Interviewer: The target is a bacterial HicB family protein: MNFKIEIEREDDGRWIAEVPDLPGVMTYGKSRDEAMAHVQALALRVLADRLDHAETAPDPLSVTFKAA

The starting binder is a nanobody, numbered sequentially along its chain: QVQLQESGGGLVQAGGSLRLSCAASERTSDIYTVGWFRQGPGKEREFAAAINLRGSSTYYADSVKGRFTISRDNDKNTVYLQMNSLKPDDTAVYYCAASPFFLRLLGPIPALYDYWGQGTQVTVSS

Structure prediction before any mutation:
């Protein structure tokens, strides 16, 4: 699974990061690095929750993030 | 480590109101979202409401929308759940929970909340 990260600075100085292919996966950080780390952690927790509660393929997942 | 303490539960007649409080320890700087979940008798835990602690965005389950209001006190580590027009189906143990993530559409997912209170009982009679 290959996920794009979109990240930008907002007018109030906060950084927002989003993984558009995972609906709702977006979060803030005080810096670009923090926002990047937080959004990847959130994405991985969402995927873990899907594996626990959904019918998923039995094969191991490969997950890659790429900043835009 | 964040510790959460709920208060304000109790017995109330149908149509009545209660206000729940969730007080957090002084370590709230790592917390971006506070949510309320509830578990009724013989039911699974379900999402009720959440608030983001930056920008004060709020989110509600359809079952409580228009009746419940989540809010916070910026000077205190306290989040409130105002519950109006209560129904017997609202009877549950109410848990507050805190997340290190800024949750929007994902607020209903319990696995994204790292800290949980002990719960407070709300009973709606008649």
């Amino acid at each position: 699974m290959n996920f794009k990260i979109e990240i930008e600075r907002e007018d109030d100085g906060r950084w927002i990061a989003e993984v558009p292919d995972l609906p709702g996966v977006m979060t803030y950080g005080k810096s670009r690095d923090e926002a990047m780390a937080h959004v990847q952690a959130l994405a991985l927790r969402v995927l873990a929750d899907r594996l626990d509660h959904a019918e998923t393929a039995p094969d191991p997942l490969s997950v890659t993030f790429k900043a835009a | 480590q964040v510790q959460l303490q709920e208060s304000g539960g109790g017995l109330v007649q149908a149509g009545g109101s209660l206000r729940l409080s969730c007080a957090a320890s002084e370590r709230t700087s790592d917390i971006y979202t506070v949510g309320w979940f509830r578990q009724g008798p013989g039911k699974e835990r379900e999402f009720a409401a959440a608030i983001n602690l930056r920008g004060s965005s709020t989110y509600y389950a359809d079952s409580v929308k228009g009746r419940f209001t989540i809010s916070r006190d910026n000077d205190k580590n306290t989040v409130y759940l105002q519950m109006n027009s209560l129904k017997p189906d609202d009877t549950a143990v109410y848990y507050c929970a805190a997340s290190p993530f800024f949750l929007r559409l994902l607020g209903p997912i319990p696995a994204l909340y790292d800290y949980w209170g002990q719960g407070t009982q709300v009973t709606v009679s008649s």

Where do they meet?

Designer: All structures and outcomes here are computed, and none is measured. The target offers a strand carrying M26, T27 and Y28, with R14 nearby, and a helix running from E34 to D49. The binder's CDR3 spans strand and helix, while Y32 in CDR1 reaches the helix.

Interviewer: The first trial makes G55->D in CDR2 and R104->F in CDR3. G55 has no lasting contact, and R104 rests on the target's M26. Do these edits improve binding?

Designer: Yes, in the prediction. D55 forms a salt bridge with the target's R14, and F104 spreads across M26, T27 and Y28, though the binder's I109 leaves the target's D49. Charge pairing and a flat ring against the strand could both help. This becomes the parent sequence, which the next edits build on.

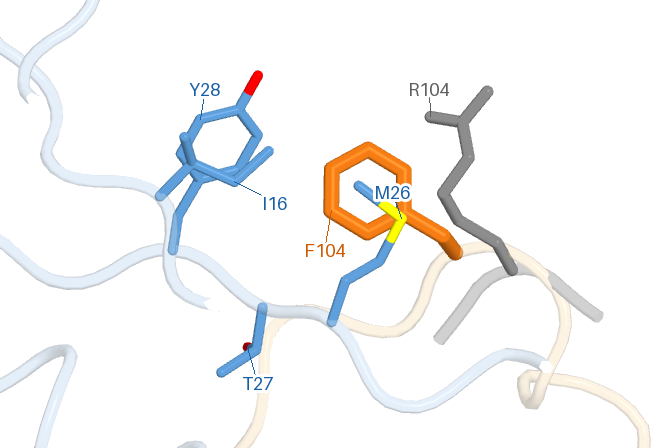
R104->F beside the target's M26, T27 and Y28, with the old side chain gray, the new one orange and target residues blue. The close-ups each come from a single predicted structure, whose polar contacts are dashed; some don't hold up in repeat predictions, and the text doesn't count them.

Interviewer: Next come F102->Y and F104->H. F102 lies against the target's Y28 and makes a backbone hydrogen bond to T27, while F104 covers the strand. Does the binder bind better?

Designer: No, it is predicted to bind worse. Y102 keeps those contacts, but H104 loses the strand, and the binder's Y32 lets go of the helix. I suspect histidine is too small and polar for that patch.

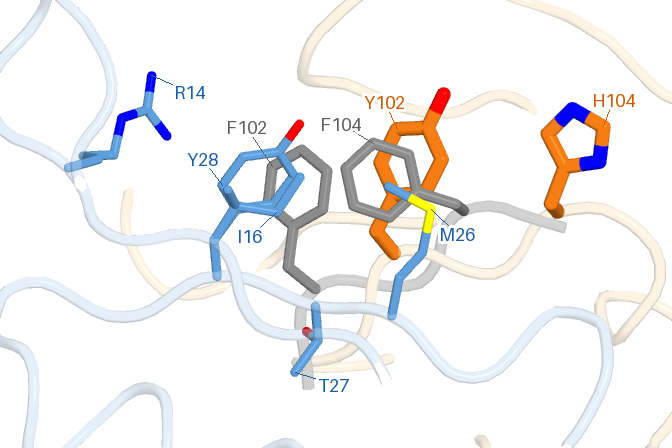
F102->Y and F104->H near the target's M26, T27 and Y28.

Interviewer: Take Y32->N and F101->R. Y32 hydrogen-bonds to the target's E34 and leans on H38, and F101 sits against H38, A41, L42 and R45. Does this weaken or strengthen the association?

Designer: It weakens the predicted association greatly, and no reliable binding arrangement emerges. Both rings facing the helix are gone, and arginine may repel the target's R45, but I can't divide the blame.

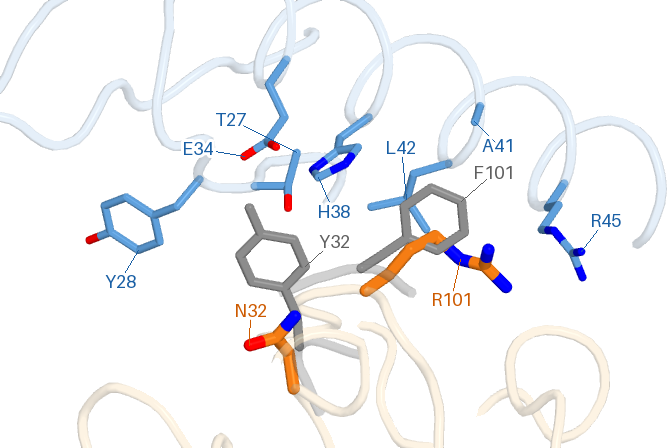
Y32->N and F101->R with the target's E34, H38, L42 and R45.

Interviewer: How would you describe the impact of R54->E and F104->L? R54, in CDR2, sits near the target's similarly charged K30, and F104 lies along M26 to Y28.

Designer: Negative, according to the prediction. E54 only grazes the target's R14, and L104 has no stable hold. Removing a repulsion should help, so the lost ring is the likelier cause.

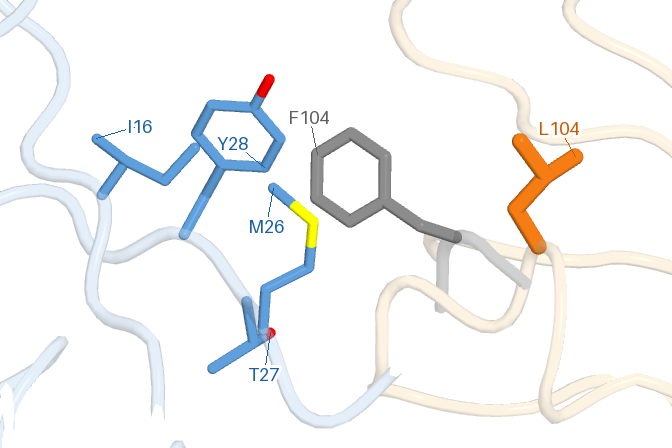
F104->L beside the target's I16, M26, T27 and Y28.

Interviewer: Now F104->L comes with L103->M, replacing the ring on the strand and a leucine that just brushes the target's L42. Does that improve binding?

Designer: No, modelled binding gets worse. M103 finds no regular partner, L104 reaches only the target's M26, and the binder's Y32 loses the helix. Hydrophobicity alone seems insufficient at 104.

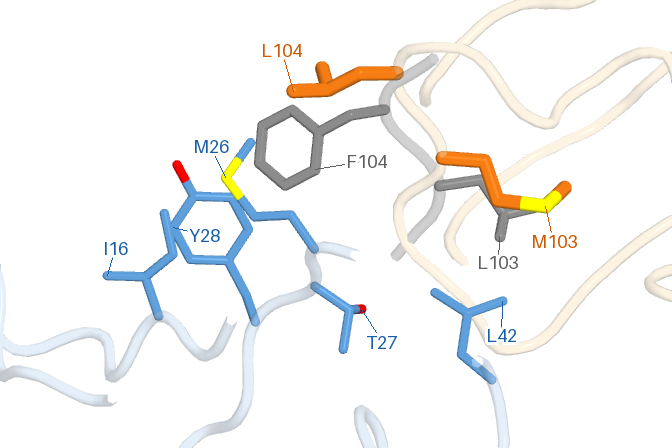
L103->M and F104->L near the target's M26, Y28 and L42.

Interviewer: D55->G and F104->S replace the residues touching the target's R14 and M26 to Y28. Is binding better?

Designer: No, it is expected to be worse. Neither new residue engages the target, and the binder's Y32 again comes away. Glycine can't pair with a charge and serine covers little surface, so either edit could matter. The parent sequence stays.

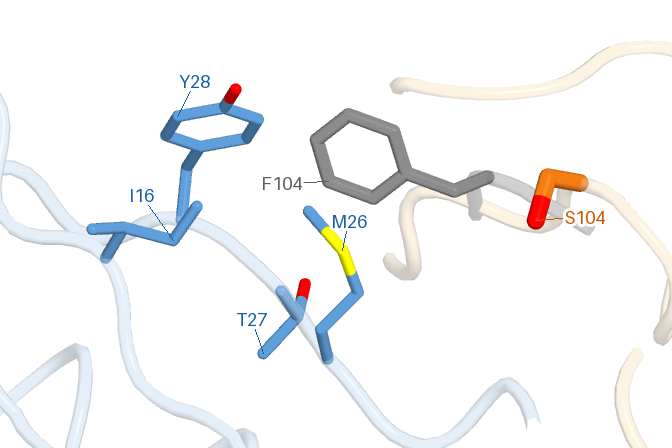
F104->S beside the target's M26, T27 and Y28.

Interviewer: Consider F102->Y with L105->G. F102 meets the target's T27 and Y28, and L105 rests against G24 in a loop. Weaker or stronger?

Designer: Stronger in the prediction, and both edits enter the parent sequence. Y102 keeps the same partners, G105 loses its contact, and the binder's I109 returns to the target's D49. These contacts don't readily explain the gain, though it suggests histidine was the trouble when F102->Y appeared before.

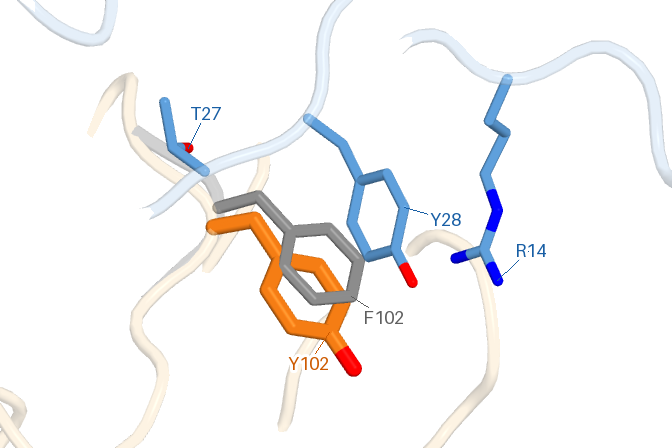
F102->Y near the target's R14, T27 and Y28.

Interviewer: What is the impact of F101->Y and L112->V, both in CDR3? F101 lies along the target's helix from H38 to R45, and L112 touches L42 and R45.

Designer: Positive, as modelled, and both carry forward. Y101 keeps its packing and adds a hydrogen bond to R45, while V112 retains only L42. The binder's Y32, L103 and L106 also settle against the target's E34, L42 and V46, respectively. The pair may seat the binder more snugly on the helix.

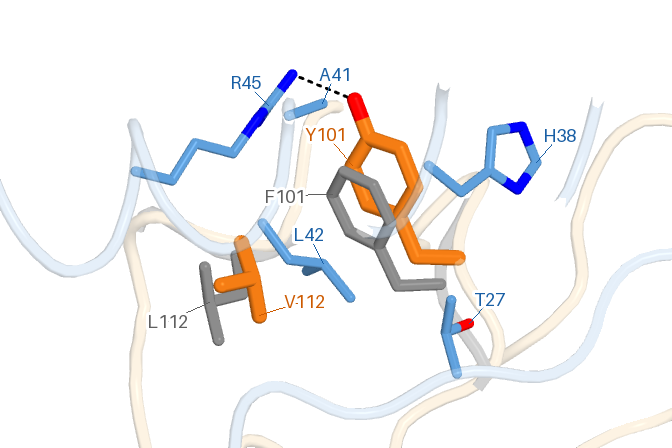
F101->Y and L112->V against the target's H38, A41, L42 and R45.

Interviewer: In CDR2, R54->E now accompanies S56->G. R54 is near the target's K30, and S56 has no lasting contact. Does binding improve?

Designer: Yes, predicted binding improves, and the parent sequence takes both. E54 merely skims the target's R14, and G56 stays clear. Relieving repulsion near K30 and R14 is plausible, as is a more flexible loop. The earlier setback with R54->E probably came from its companion, F104->L.

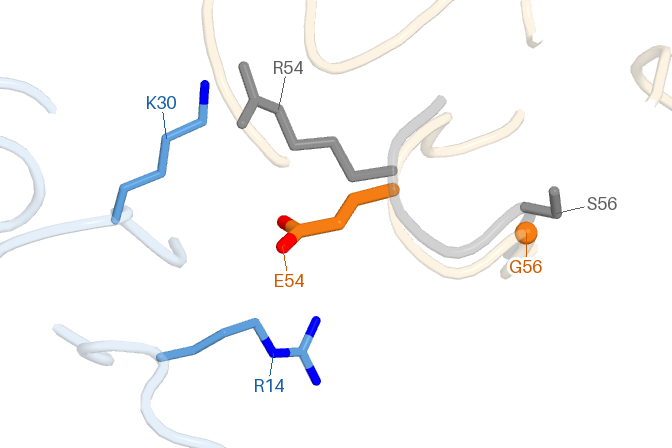
R54->E and S56->G near the target's R14 and K30.

Interviewer: Then D55->Y and F104->N. D55 pairs with the target's R14, and F104 spans M26 to Y28. Does the binder bind better?

Designer: No, the prediction is far worse. Y55 lies against R14 and hydrogen-bonds to it, but the salt bridge is gone. N104 touches only M26, and the binder's Y32 loses its packing on the helix. Giving up both charge and ring is the likely cost.

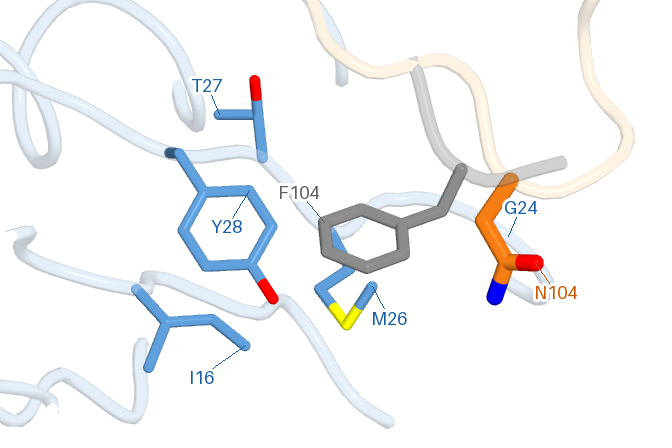
F104->N beside the target's G24, M26, T27 and Y28.

Interviewer: S29->Y changes a CDR1 residue that grazes the target's K30, and Y102->M changes the one at T27 and Y28. Do they weaken or strengthen the association?

Designer: They weaken it sharply in the prediction. Y29 still only grazes K30. M102 touches Y28 but loses the backbone bond to T27, and the binder's Y32 leaves the helix. A new salt bridge from the binder's D30 to K30 doesn't compensate. Methionine may hold the loop less firmly, or Y29 may disturb CDR1.

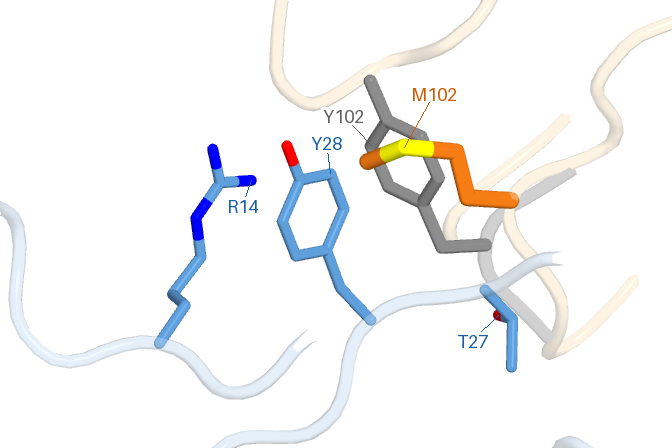
Y102->M near the target's R14, T27 and Y28.

Interviewer: What about the impact of Y101->G and A111->V? Y101 covers the target's helix from H38 to R45, and A111, also in CDR3, makes a backbone hydrogen bond to R45.

Designer: Strongly negative, as computed. V111 keeps that bond and reaches D49, but the binder shifts. G101 only skims the target's M26 and T27, while the binder's Y32 moves from the helix to Y28. The ring at 101 probably anchors the whole arrangement.

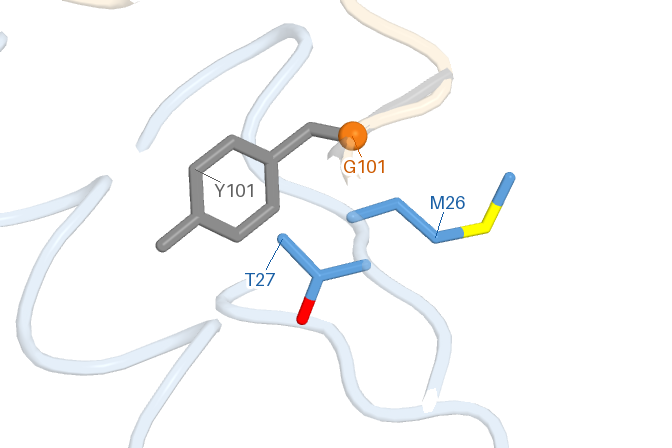
Y101->G near the target's M26 and T27, with the old binder overlaid on the new pose.

Interviewer: Next are Y32->N and D55->E. Y32 holds the target's E34 and H38, and D55 pairs with R14. Do they improve binding?

Designer: No, predicted binding is much worse. E55 preserves the salt bridge, whereas N32 loses touch with the target. That points toward position 32, where asparagine is probably too short, although the longer glutamate could contribute.

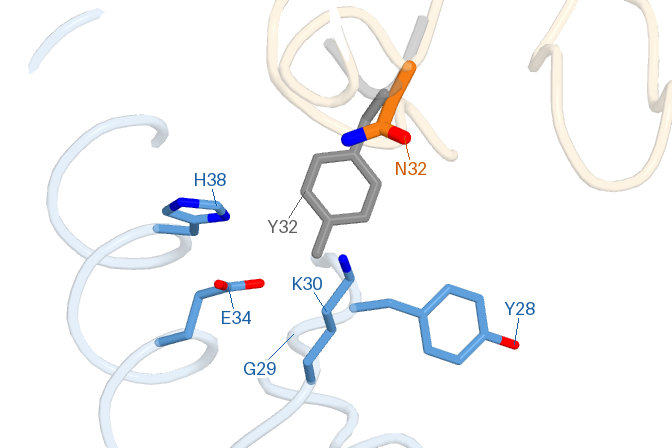
Y32->N near the target's Y28, E34 and H38.

Interviewer: With S29->V and V112->D, the old residues brush the target's K30 and rest on L42, respectively. Is binding better?

Designer: No, it is expected to be far worse, and the binder has no trustworthy placement. Pressing a charge against hydrophobic L42 is a likely penalty, but an effect of V29 can't be excluded.

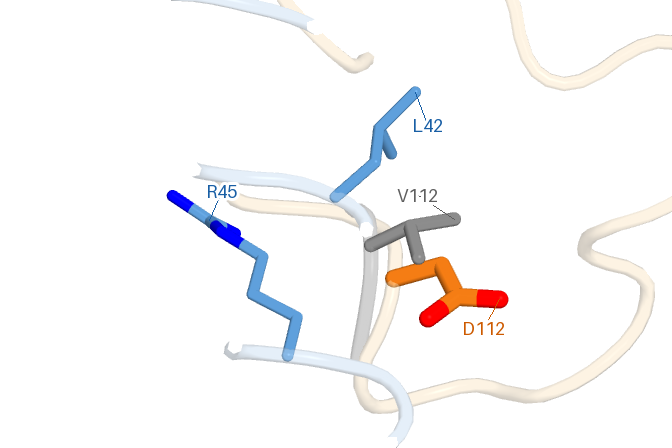
V112->D near the target's L42 and R45, with the variant overlaid on the earlier design's pose.

Interviewer: Take Y32->I and Y102->V. Y32 meets the target's E34 and H38, and Y102 meets T27 and Y28. Weaker or stronger?

Designer: Much weaker, in the prediction. V102 keeps both partners, but I32 disengages. The binder's D55 also loses its salt bridge, and Y101 loses the target's A41 and its hydrogen bond to R45. Isoleucine lacks tyrosine's reach and hydroxyl, which may loosen the wider interface.

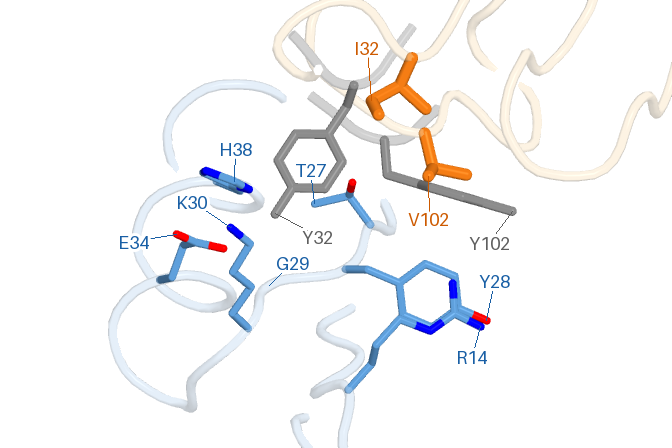
Y32->I and Y102->V with the target's T27, Y28, E34 and H38.

Interviewer: How would you describe the impact of Y102->W and F104->L? Both old rings touch the target's T27 and Y28, and F104 also covers M26.

Designer: Very negative, as modelled. W102 keeps its contacts and adds the target's R14, while L104 holds M26 and Y28 but misses T27. Such modest changes don't explain so large a drop. Tryptophan may be too bulky, and leucine may cover the strand poorly.

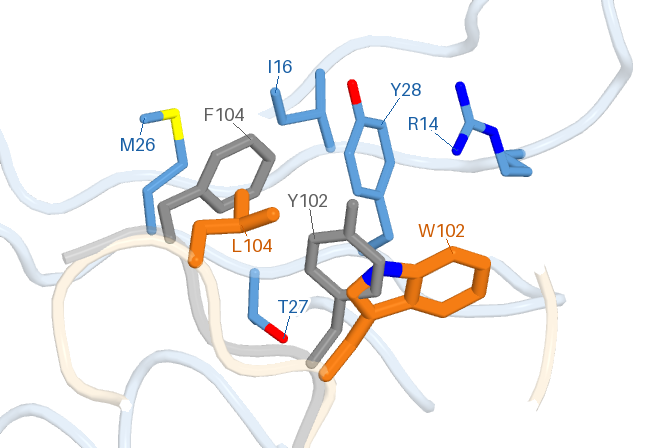
Y102->W and F104->L against the target's R14, M26, T27 and Y28.

Interviewer: Which design comes out best overall?

Designer: The parent sequence carrying R54->E, G55->D, S56->G, F101->Y, F102->Y, R104->F, L105->G and L112->V. Its predicted binding is far better than at the start, and its modelled interface is confident.

Its sequence is: QVQLQESGGGLVQAGGSLRLSCAASERTSDIYTVGWFRQGPGKEREFAAAINLEDGSTYYADSVKGRFTISRDNDKNTVYLQMNSLKPDDTAVYYCAASPYYLFGLGPIPAVYDYWGQGTQVTVSS

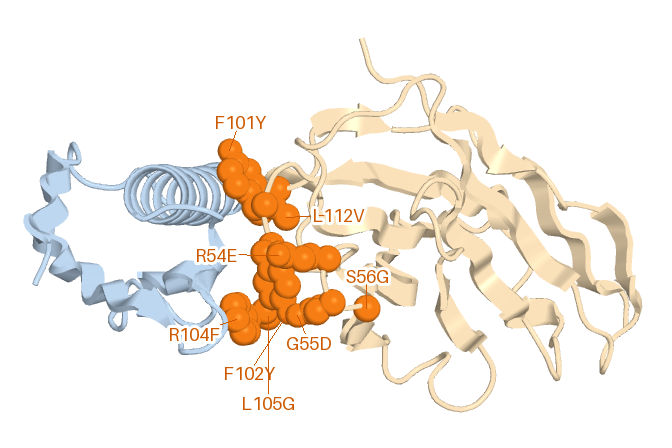
The final complex, with the target pale blue, the binder pale orange and side chains that differ from the start as orange spheres.

Interviewer: What does this target want from a binder?

Designer: The predictions favor aromatic rings on both helix and strand. On the helix, that means the binder's Y32 at the target's E34 and H38, and Y101 along H38 to R45. On the strand, it means Y102, with its backbone bonded to T27, and F104 across M26 to Y28.

They also favor hydrophobic residues at binder positions 103, 106 and 112 around the target's L42, and acidic partners for its arginines: D55 for R14 and D114 for R45.

Edits always came in pairs, so individual effects remain inferences. Still, the predictions argue against shrinking those rings, replacing F104 even with leucine, enlarging 102 to tryptophan, placing a charge against the target's L42, or bringing positive residues near its R14, K30 and R45.